# Side-chain replacements in a nanobody modelled against a tRNA ligase domain

The target is a His/Gly/Thr/Pro-type tRNA ligase C-terminal domain-containing protein from Gammaproteobacteria.

Target sequence: MLPEWIHPLPVAIATVDESVINYADTLVDLLRLADLHVLTDHSNSSVARKIKRFHQMKIPNILLVGEQEMKTHQVALRRGKSVTTIEKTKLVEQLLAYRNV

Starting nanobody, numbered sequentially along the chain: EVQLVESGGGLVQPGGSLRLSCAASGRTDNTVVMGWYRQAPGKGRELVAGIIAGGGNTGYADSVKGRFTISRDNAKNTLYLQMNSLRPEDTAVYYCAFLIVHDDDGTLSLRGYWGQGTLVTVSS

Here is the predicted structure of the unmutated complex.
Amino acid sequence: MLPEWIHPLPVAIATVDESVINYADTLVDLLRLADLHVLTDHSNSSVARKIKRFHQMKIPNILLVGEQEMKTHQVALRRGKSVTTIEKTKLVEQLLAYRNV
Amino acid sequence: EVQLVESGGGLVQPGGSLRLSCAASGRTDNTVVMGWYRQAPGKGRELVAGIIAGGGNTGYADSVKGRFTISRDNAKNTLYLQMNSLRPEDTAVYYCAFLIVHDDDGTLSLRGYWGQGTLVTVSS
């Protein structure tokens, strides 16, 4: 349970295709255990459309998961135009560091 | 297994200072949040201070702001609480707590760990 002074920003997760959905769901489960508000898009839509939709919803943290991320145990975090690759075990820690707008 | 061991408690006069230490051992490399909690007799455990491993942001209970400072030494895997200007109402058992991500063959978990506590008594 997060201490009361921590107010994490919402996070969305977009999968490239069906082959990575189970991996992505392990990340979703972890994020929800950490009390983060998580939105998912496992649809067949293109990654670009998923990013556009989440951006229109004003979600500041967008996670991108493809086959490379699954194989290397990583996730790509998109914030605006910046993309950073994060080890899956460091994901919660990194997301909490972006508490401010 | 993760083990947390607090030290540095004791008897101190009002206005005095103490520094608490929490030595962590075991699978601690994916620590997310660390904190100090305290429990006075007959009361629930309350947050005193916390620190986020990523970025180092800190938070404090209002009752200790300006008097207590949380810090960590990653090289020694140790969490500290510097307590200045101590008051009788700070008397409590102080516990450190770590929130840690574990990856067991792809199964991710988030576990909380507590130390056994160290007693701080502030009295004339």

Nothing here has been tested at the bench: all structures and all effects on binding are model predictions.

## 1. p.Gly54Ala

In the starting design, which is the first template, Gly54 of CDR2 makes a backbone hydrogen bond to target Glu93. With alanine in its place, predicted binding is improved. Ala54 packs against Glu93, so the added methyl group probably supplies contact that glycine cannot, and it may also stiffen the loop. This mutant becomes the template.

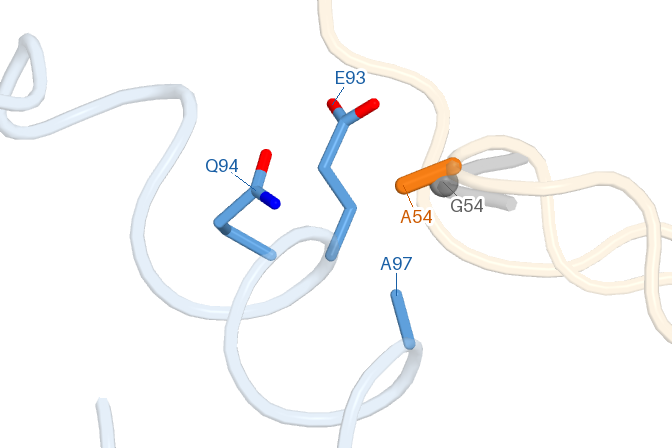
The site of p.Gly54Ala with target Glu93, Gln94 and Ala97, showing the old side chain in gray, the new one in orange and target residues in blue. Each close-up shows one of several predicted models, with close polar atoms joined by dashes; the text goes by what most predictions agree on, which may be fewer bonds.

## 2. p.Leu108Ile

Leu108 in the binder's CDR3 rests against target Leu30 and Lys88. Exchanging it for isoleucine is computed to be strongly unfavorable, and the template is kept. No reliable complex emerges, so new contacts cannot be assigned. Since the two side chains are similar in size and hydrophobicity, the site may depend on the particular shape of leucine, which branches farther from the backbone.

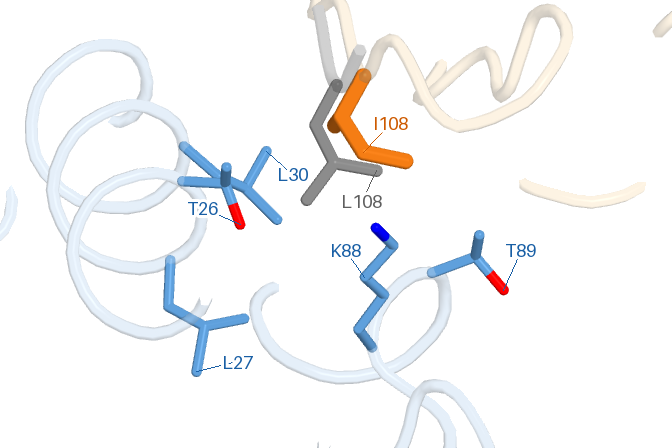
Replacement p.Leu108Ile beside target Thr26, Leu27, Leu30, Lys88 and Thr89.

## 3. p.Asp29Gln/p.Asn57Ser

Asp29 of CDR1 hydrogen-bonds through the backbone to target Lys90, while Asn57 of CDR2 only grazes target Trp5 and Ala97. The double mutant is a much poorer predicted binder and is set aside. Gln29 retains the backbone bond, and Ser57 forms a hydrogen bond to target Asn100. These contacts do not account for the decline, nor can it be assigned to either replacement.

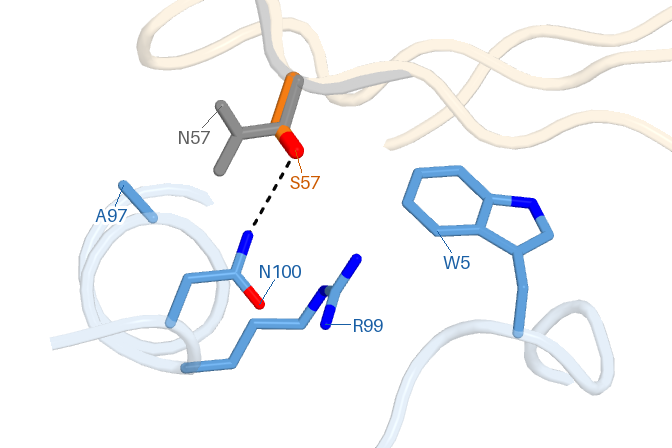
Replacement p.Asn57Ser with target Trp5, Ala97, Arg99 and Asn100.

## 4. p.Asp29Leu/p.Ile100Val

This mutant alters Asp29, with its backbone bond to target Lys90, and the binder's Ile100, a CDR3 residue without persistent target contact. Together the replacements are expected to hurt considerably, and neither is retained. The model cannot place the nanobody with confidence. Leucine may be unsuited to a polar site, or the shorter valine may support CDR3 less well.

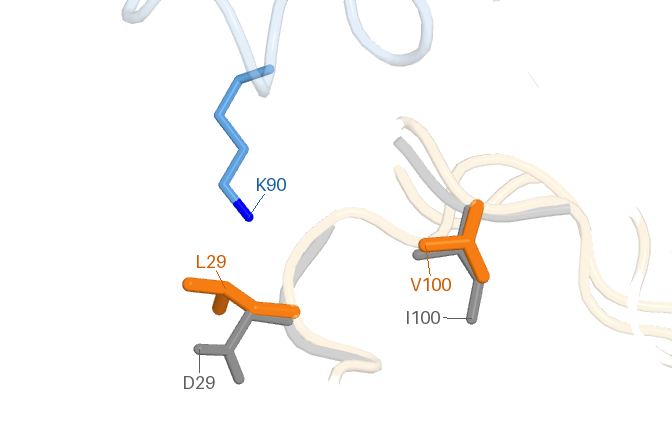
Mutant p.Asp29Leu/p.Ile100Val overlaid on the template's pose, with target Lys90.

## 5. p.Asp103Asn/p.Leu108Gln

Both CDR3 positions meet target Lys88: Asp103 forms a salt bridge with it, and Leu108 packs against it and target Leu30. Predicted binding is sharply reduced, so the template stands. The binding arrangement becomes uncertain. Asparagine removes the negative charge and glutamine brings a polar amide to a nonpolar contact, and either could be responsible.

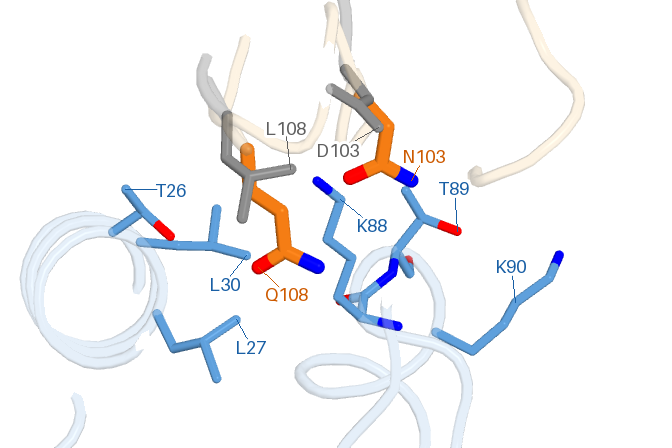
Mutant p.Asp103Asn/p.Leu108Gln superimposed on the template's pose, with target Thr26, Leu27, Leu30, Lys88, Thr89 and Lys90.

## 6. p.Gly50Asp

Gly50 in CDR2 lies at the edge of contact with target Trp5. Aspartate here is predicted to weaken binding greatly and is not adopted. No dependable pose is obtained. There may be little room for a side chain at this position, and burying a carboxylate beside the tryptophan ring would add a further cost.

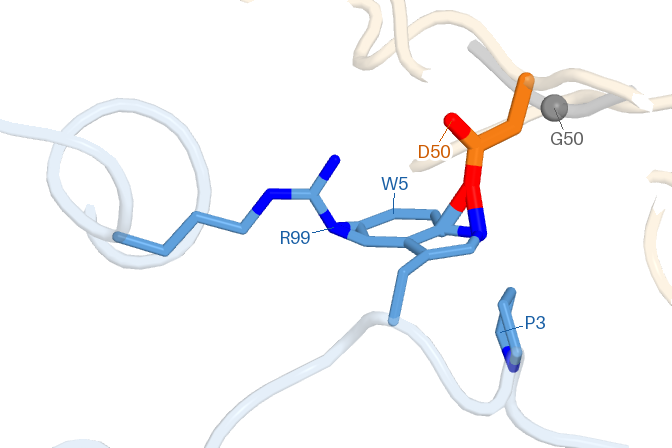
Replacement p.Gly50Asp near target Pro3, Trp5 and Arg99.

## 7. p.Asp103Gln

Here the binder's Asp103, the salt-bridge partner of target Lys88, is replaced on its own. The result is a far poorer predicted binder, which leaves the template unchanged. The model finds no convincing complex. Glutamine can form hydrogen bonds but is neutral and longer, which suggests that the lysine is best met by a short, negatively charged side chain.

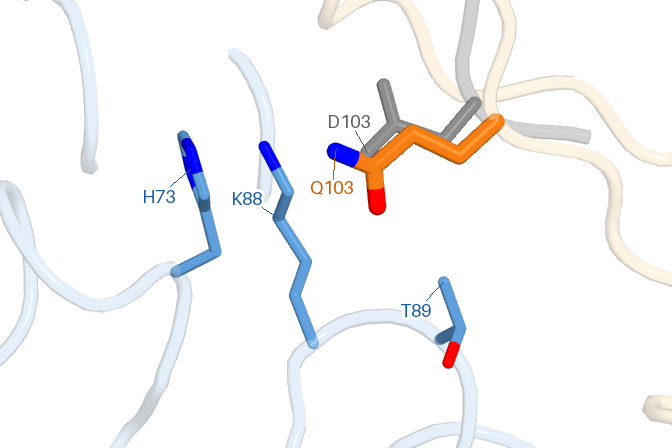
Replacement p.Asp103Gln with target His73, Lys88 and Thr89.

## 8. p.Ile51Leu/p.Leu108Gln

Ile51 of CDR2 makes only marginal contact with target Trp5, whereas Leu108 of CDR3 lies against target Leu30 and Lys88. The combination is computed to be highly unfavorable and is discarded. Its position on the target is unresolved. The result resembles those of the other mutants lacking Leu108, although a contribution from Leu51 cannot be excluded.

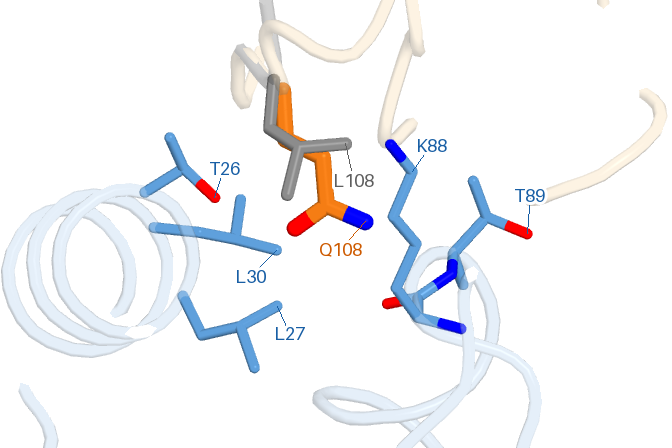
Replacement p.Leu108Gln, with the mutant laid onto the template's pose, beside target Thr26, Leu27, Leu30, Lys88 and Thr89.

## 9. p.Val101Tyr/p.Asp103Thr

In CDR3, Val101 packs against target Leu30 and Thr89, and Asp103 pairs with target Lys88. Replacing both is expected to hurt binding severely, and the template remains in use. No trustworthy interface is modelled. Tyrosine may crowd a space suited to valine, but threonine also removes the charge at position 103, so the effect of the ring alone is unknown.

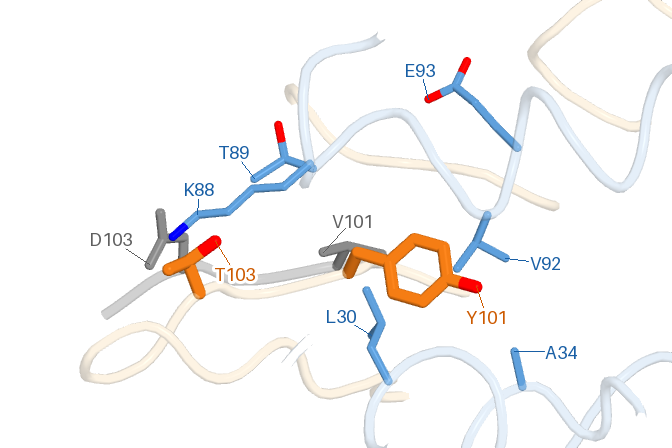
Mutant p.Val101Tyr/p.Asp103Thr overlaid on the template's pose, with target Leu30, Ala34, Lys88, Thr89, Val92 and Glu93.

## 10. p.Val33Ile/p.Gly112Asn

Val33 of CDR1 sits against target Pro3 and Ile6, and Gly112 of CDR3 has no consistent target contact. This mutant is a better predicted binder and becomes the template. Ile33 keeps both contacts and also reaches target Leu96, while Asn112 just brushes target Met1. Fuller packing of a hydrophobic patch by one extra carbon is a plausible explanation, though neither replacement is examined alone.

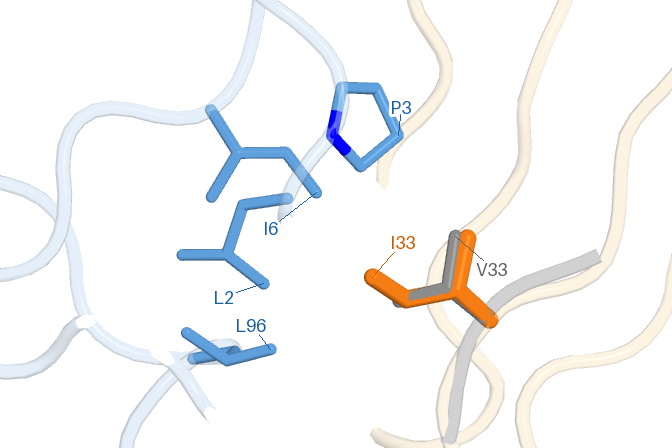
Replacement p.Val33Ile among target Leu2, Pro3, Ile6 and Leu96.

## 11. p.Ile52Val/p.Asn57Gly

In the template's CDR2, Ile52 packs against target Trp5, Ile6 and Leu96, and Asn57 lightly touches target Trp5, Ala97 and Arg99. Predicted binding is reduced when both are shortened, and the pair is not carried forward. Val52 loses the contact with Ile6, and Gly57 skims only Trp5 and Arg99. The loss may reflect thinner hydrophobic packing, a more flexible loop, or both.

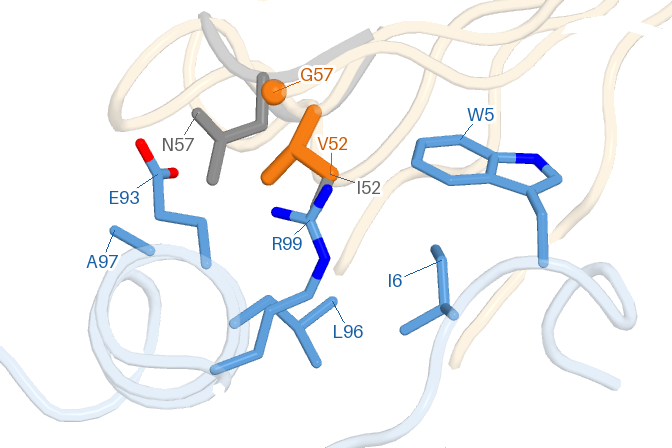
Mutant p.Ile52Val/p.Asn57Gly with target Trp5, Ile6, Glu93, Leu96, Ala97 and Arg99.

## 12. p.Asp29Ser/p.Asn57Arg

The binder's Asp29 makes its backbone bond to target Lys90, and Asn57 remains on the fringe of target Trp5, Ala97 and Arg99. The two replacements are predicted to strengthen binding, and both enter the template. Ser29 preserves the backbone bond. Arg57 packs against Trp5 and Arg99 and hydrogen-bonds to the backbone of target Leu96. Its long chain and guanidinium group may gain enough contact to offset the nearby positive charge of Arg99, although Ser29 could also contribute.

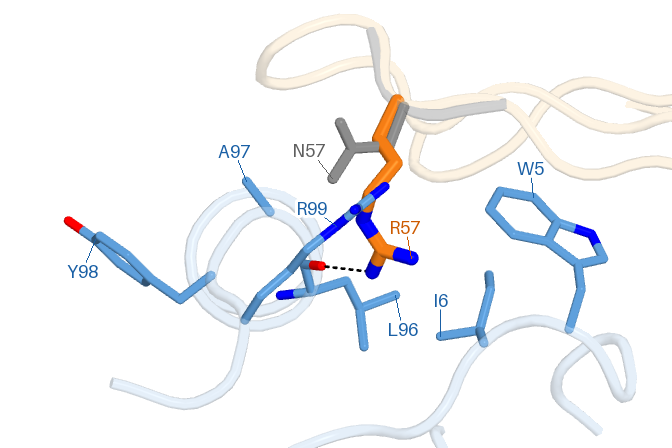
Replacement p.Asn57Arg with target Trp5, Ile6, Leu96, Ala97, Tyr98 and Arg99.

## 13. p.Asn30Tyr/p.Gly50Phe

Asn30 of CDR1 hydrogen-bonds to target Thr89 and Lys90 and packs against Thr89, while Gly50 of CDR2 scarcely meets target Trp5. Aromatic residues at both positions are computed to be very unfavorable, so the template is retained.

Tyr30 packs against Thr89 and Lys90 but makes neither hydrogen bond. Phe50 contacts target Trp5 and Ile6, and the binder's framework Leu47 gains target Pro3. However, the binder's Ile33 loses its packing on target Leu96, and its Ile52 and Arg57 lose theirs on Trp5. The phenylalanine ring may displace established contacts, compounding the loss of hydrogen bonds.

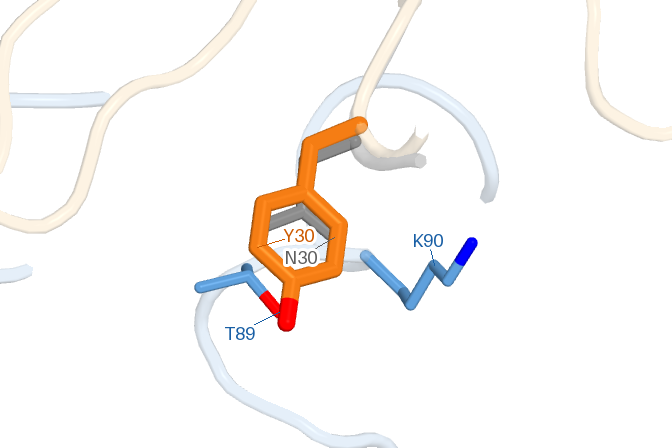
Replacement p.Asn30Tyr beside target Thr89 and Lys90.

## 14. p.Ile52Phe/p.Ala53Ser

Within CDR2, Ile52 lies against target Trp5, Ile6 and Leu96, and Ala53 has only slight contact with target Glu93. Predicted binding is markedly reduced, and the mutant is dropped. Phe52 and Ser53 meet the same partners as their predecessors, and the binder's Leu47 gains target Pro3. Yet the binder's Ile33 no longer packs on Leu96, nor Arg57 on Trp5. The larger ring may disturb its neighbors, though the part played by serine is unresolved.

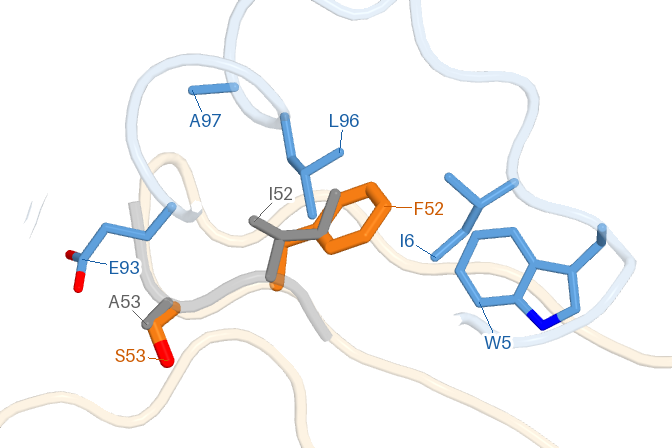
Mutant p.Ile52Phe/p.Ala53Ser with target Trp5, Ile6, Glu93, Leu96 and Ala97.

## 15. p.Asn30His/p.Thr58Trp

The binder's Asn30 hydrogen-bonds to target Thr89 and Lys90, and Thr58 of CDR2 grazes target Trp5. This pair is expected to hurt substantially and is not kept. His30 still bonds to and packs against Thr89, but the bond to Lys90 disappears. Trp58 remains peripheral despite its size, and the binder's Arg57 gains packing on target Ala97. The missing hydrogen bond may matter, as with Tyr30, but the tryptophan could also be responsible.

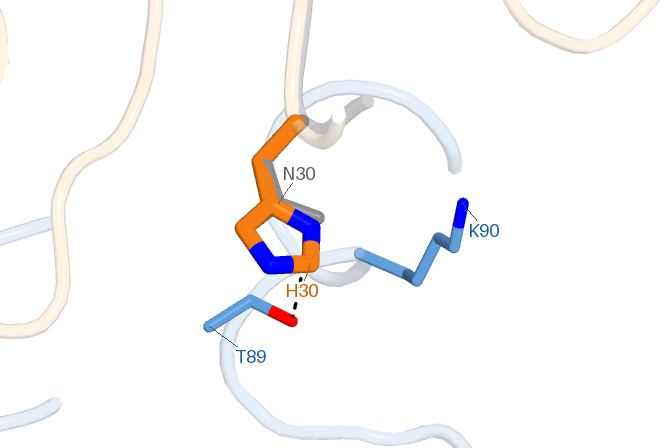
Replacement p.Asn30His beside target Thr89 and Lys90.

## 16. p.Arg57Ser

The binder's Arg57 packs against target Trp5 and Arg99, close to the latter's positive charge, and bonds to the backbone of target Leu96. Serine in its place is predicted to weaken binding greatly, and arginine stays. Ser57 retains only a faint contact with Trp5. This single replacement suggests that arginine's packing and hydrogen bond outweigh any charge repulsion.

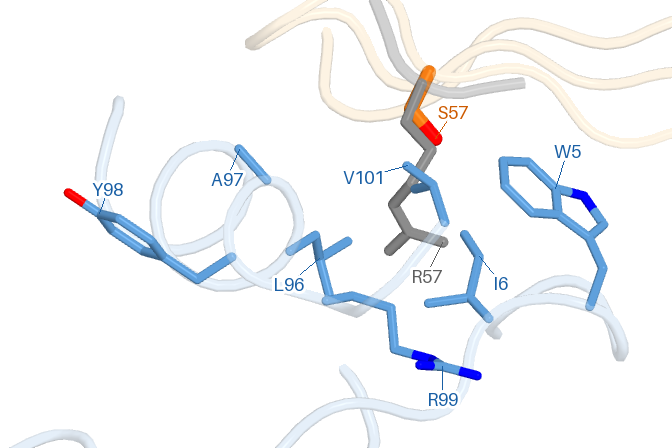
Replacement p.Arg57Ser with target Trp5, Ile6, Leu96, Ala97, Tyr98, Arg99 and Val101.

## What the target favors

The best design is mutant 12, which carries p.Asp29Ser/p.Val33Ile/p.Gly54Ala/p.Asn57Arg/p.Gly112Asn. It is a far better predicted binder than the starting nanobody, and its interface is modelled with confidence.

Final sequence: EVQLVESGGGLVQPGGSLRLSCAASGRTSNTVIMGWYRQAPGKGRELVAGIIAAGGRTGYADSVKGRFTISRDNAKNTLYLQMNSLRPEDTAVYYCAFLIVHDDDGTLSLRNYWGQGTLVTVSS

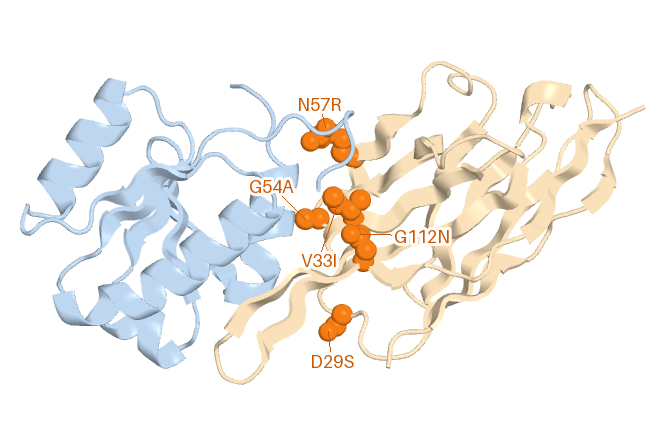
The whole final complex, with the target in pale blue, the binder in pale orange and side chains that differ from the start as orange spheres.

At the hydrophobic patch formed by target Pro3, Trp5, Ile6 and Leu96, the predictions favor medium aliphatic side chains, supplied by the binder's Ile33, Ile52 and Leu47. The binder's Arg57 borders this patch, combining packing with a hydrogen bond, and glycine is preferred at its position 50.

Along the target helix from Lys88 to Glu93, the favored partners are compact. The binder's Asp103 supplies the negative charge for Lys88, Asn30 hydrogen-bonds to Thr89 and Lys90, and Ser29 uses a backbone bond to Lys90. Its Val32 packs against Val92 and Glu93, and Ala54 both packs against and makes a backbone bond to Glu93. Target Leu30 is covered by the binder's nonpolar Val101, Leu108 and Leu110, the last also reaching target Leu33 and Ala34.

The predictions argue against neutralizing binder position 103, exchanging Leu108 even for its isomer, placing aspartate at position 50, or shortening Arg57 to serine. Mutants with new aromatic rings at binder positions 30, 50, 52, 58 or 101 are all much poorer predicted binders, although each carries a second replacement. Overall, the models favor added contact that leaves the existing hydrogen bonds, salt bridge and neighboring packing intact.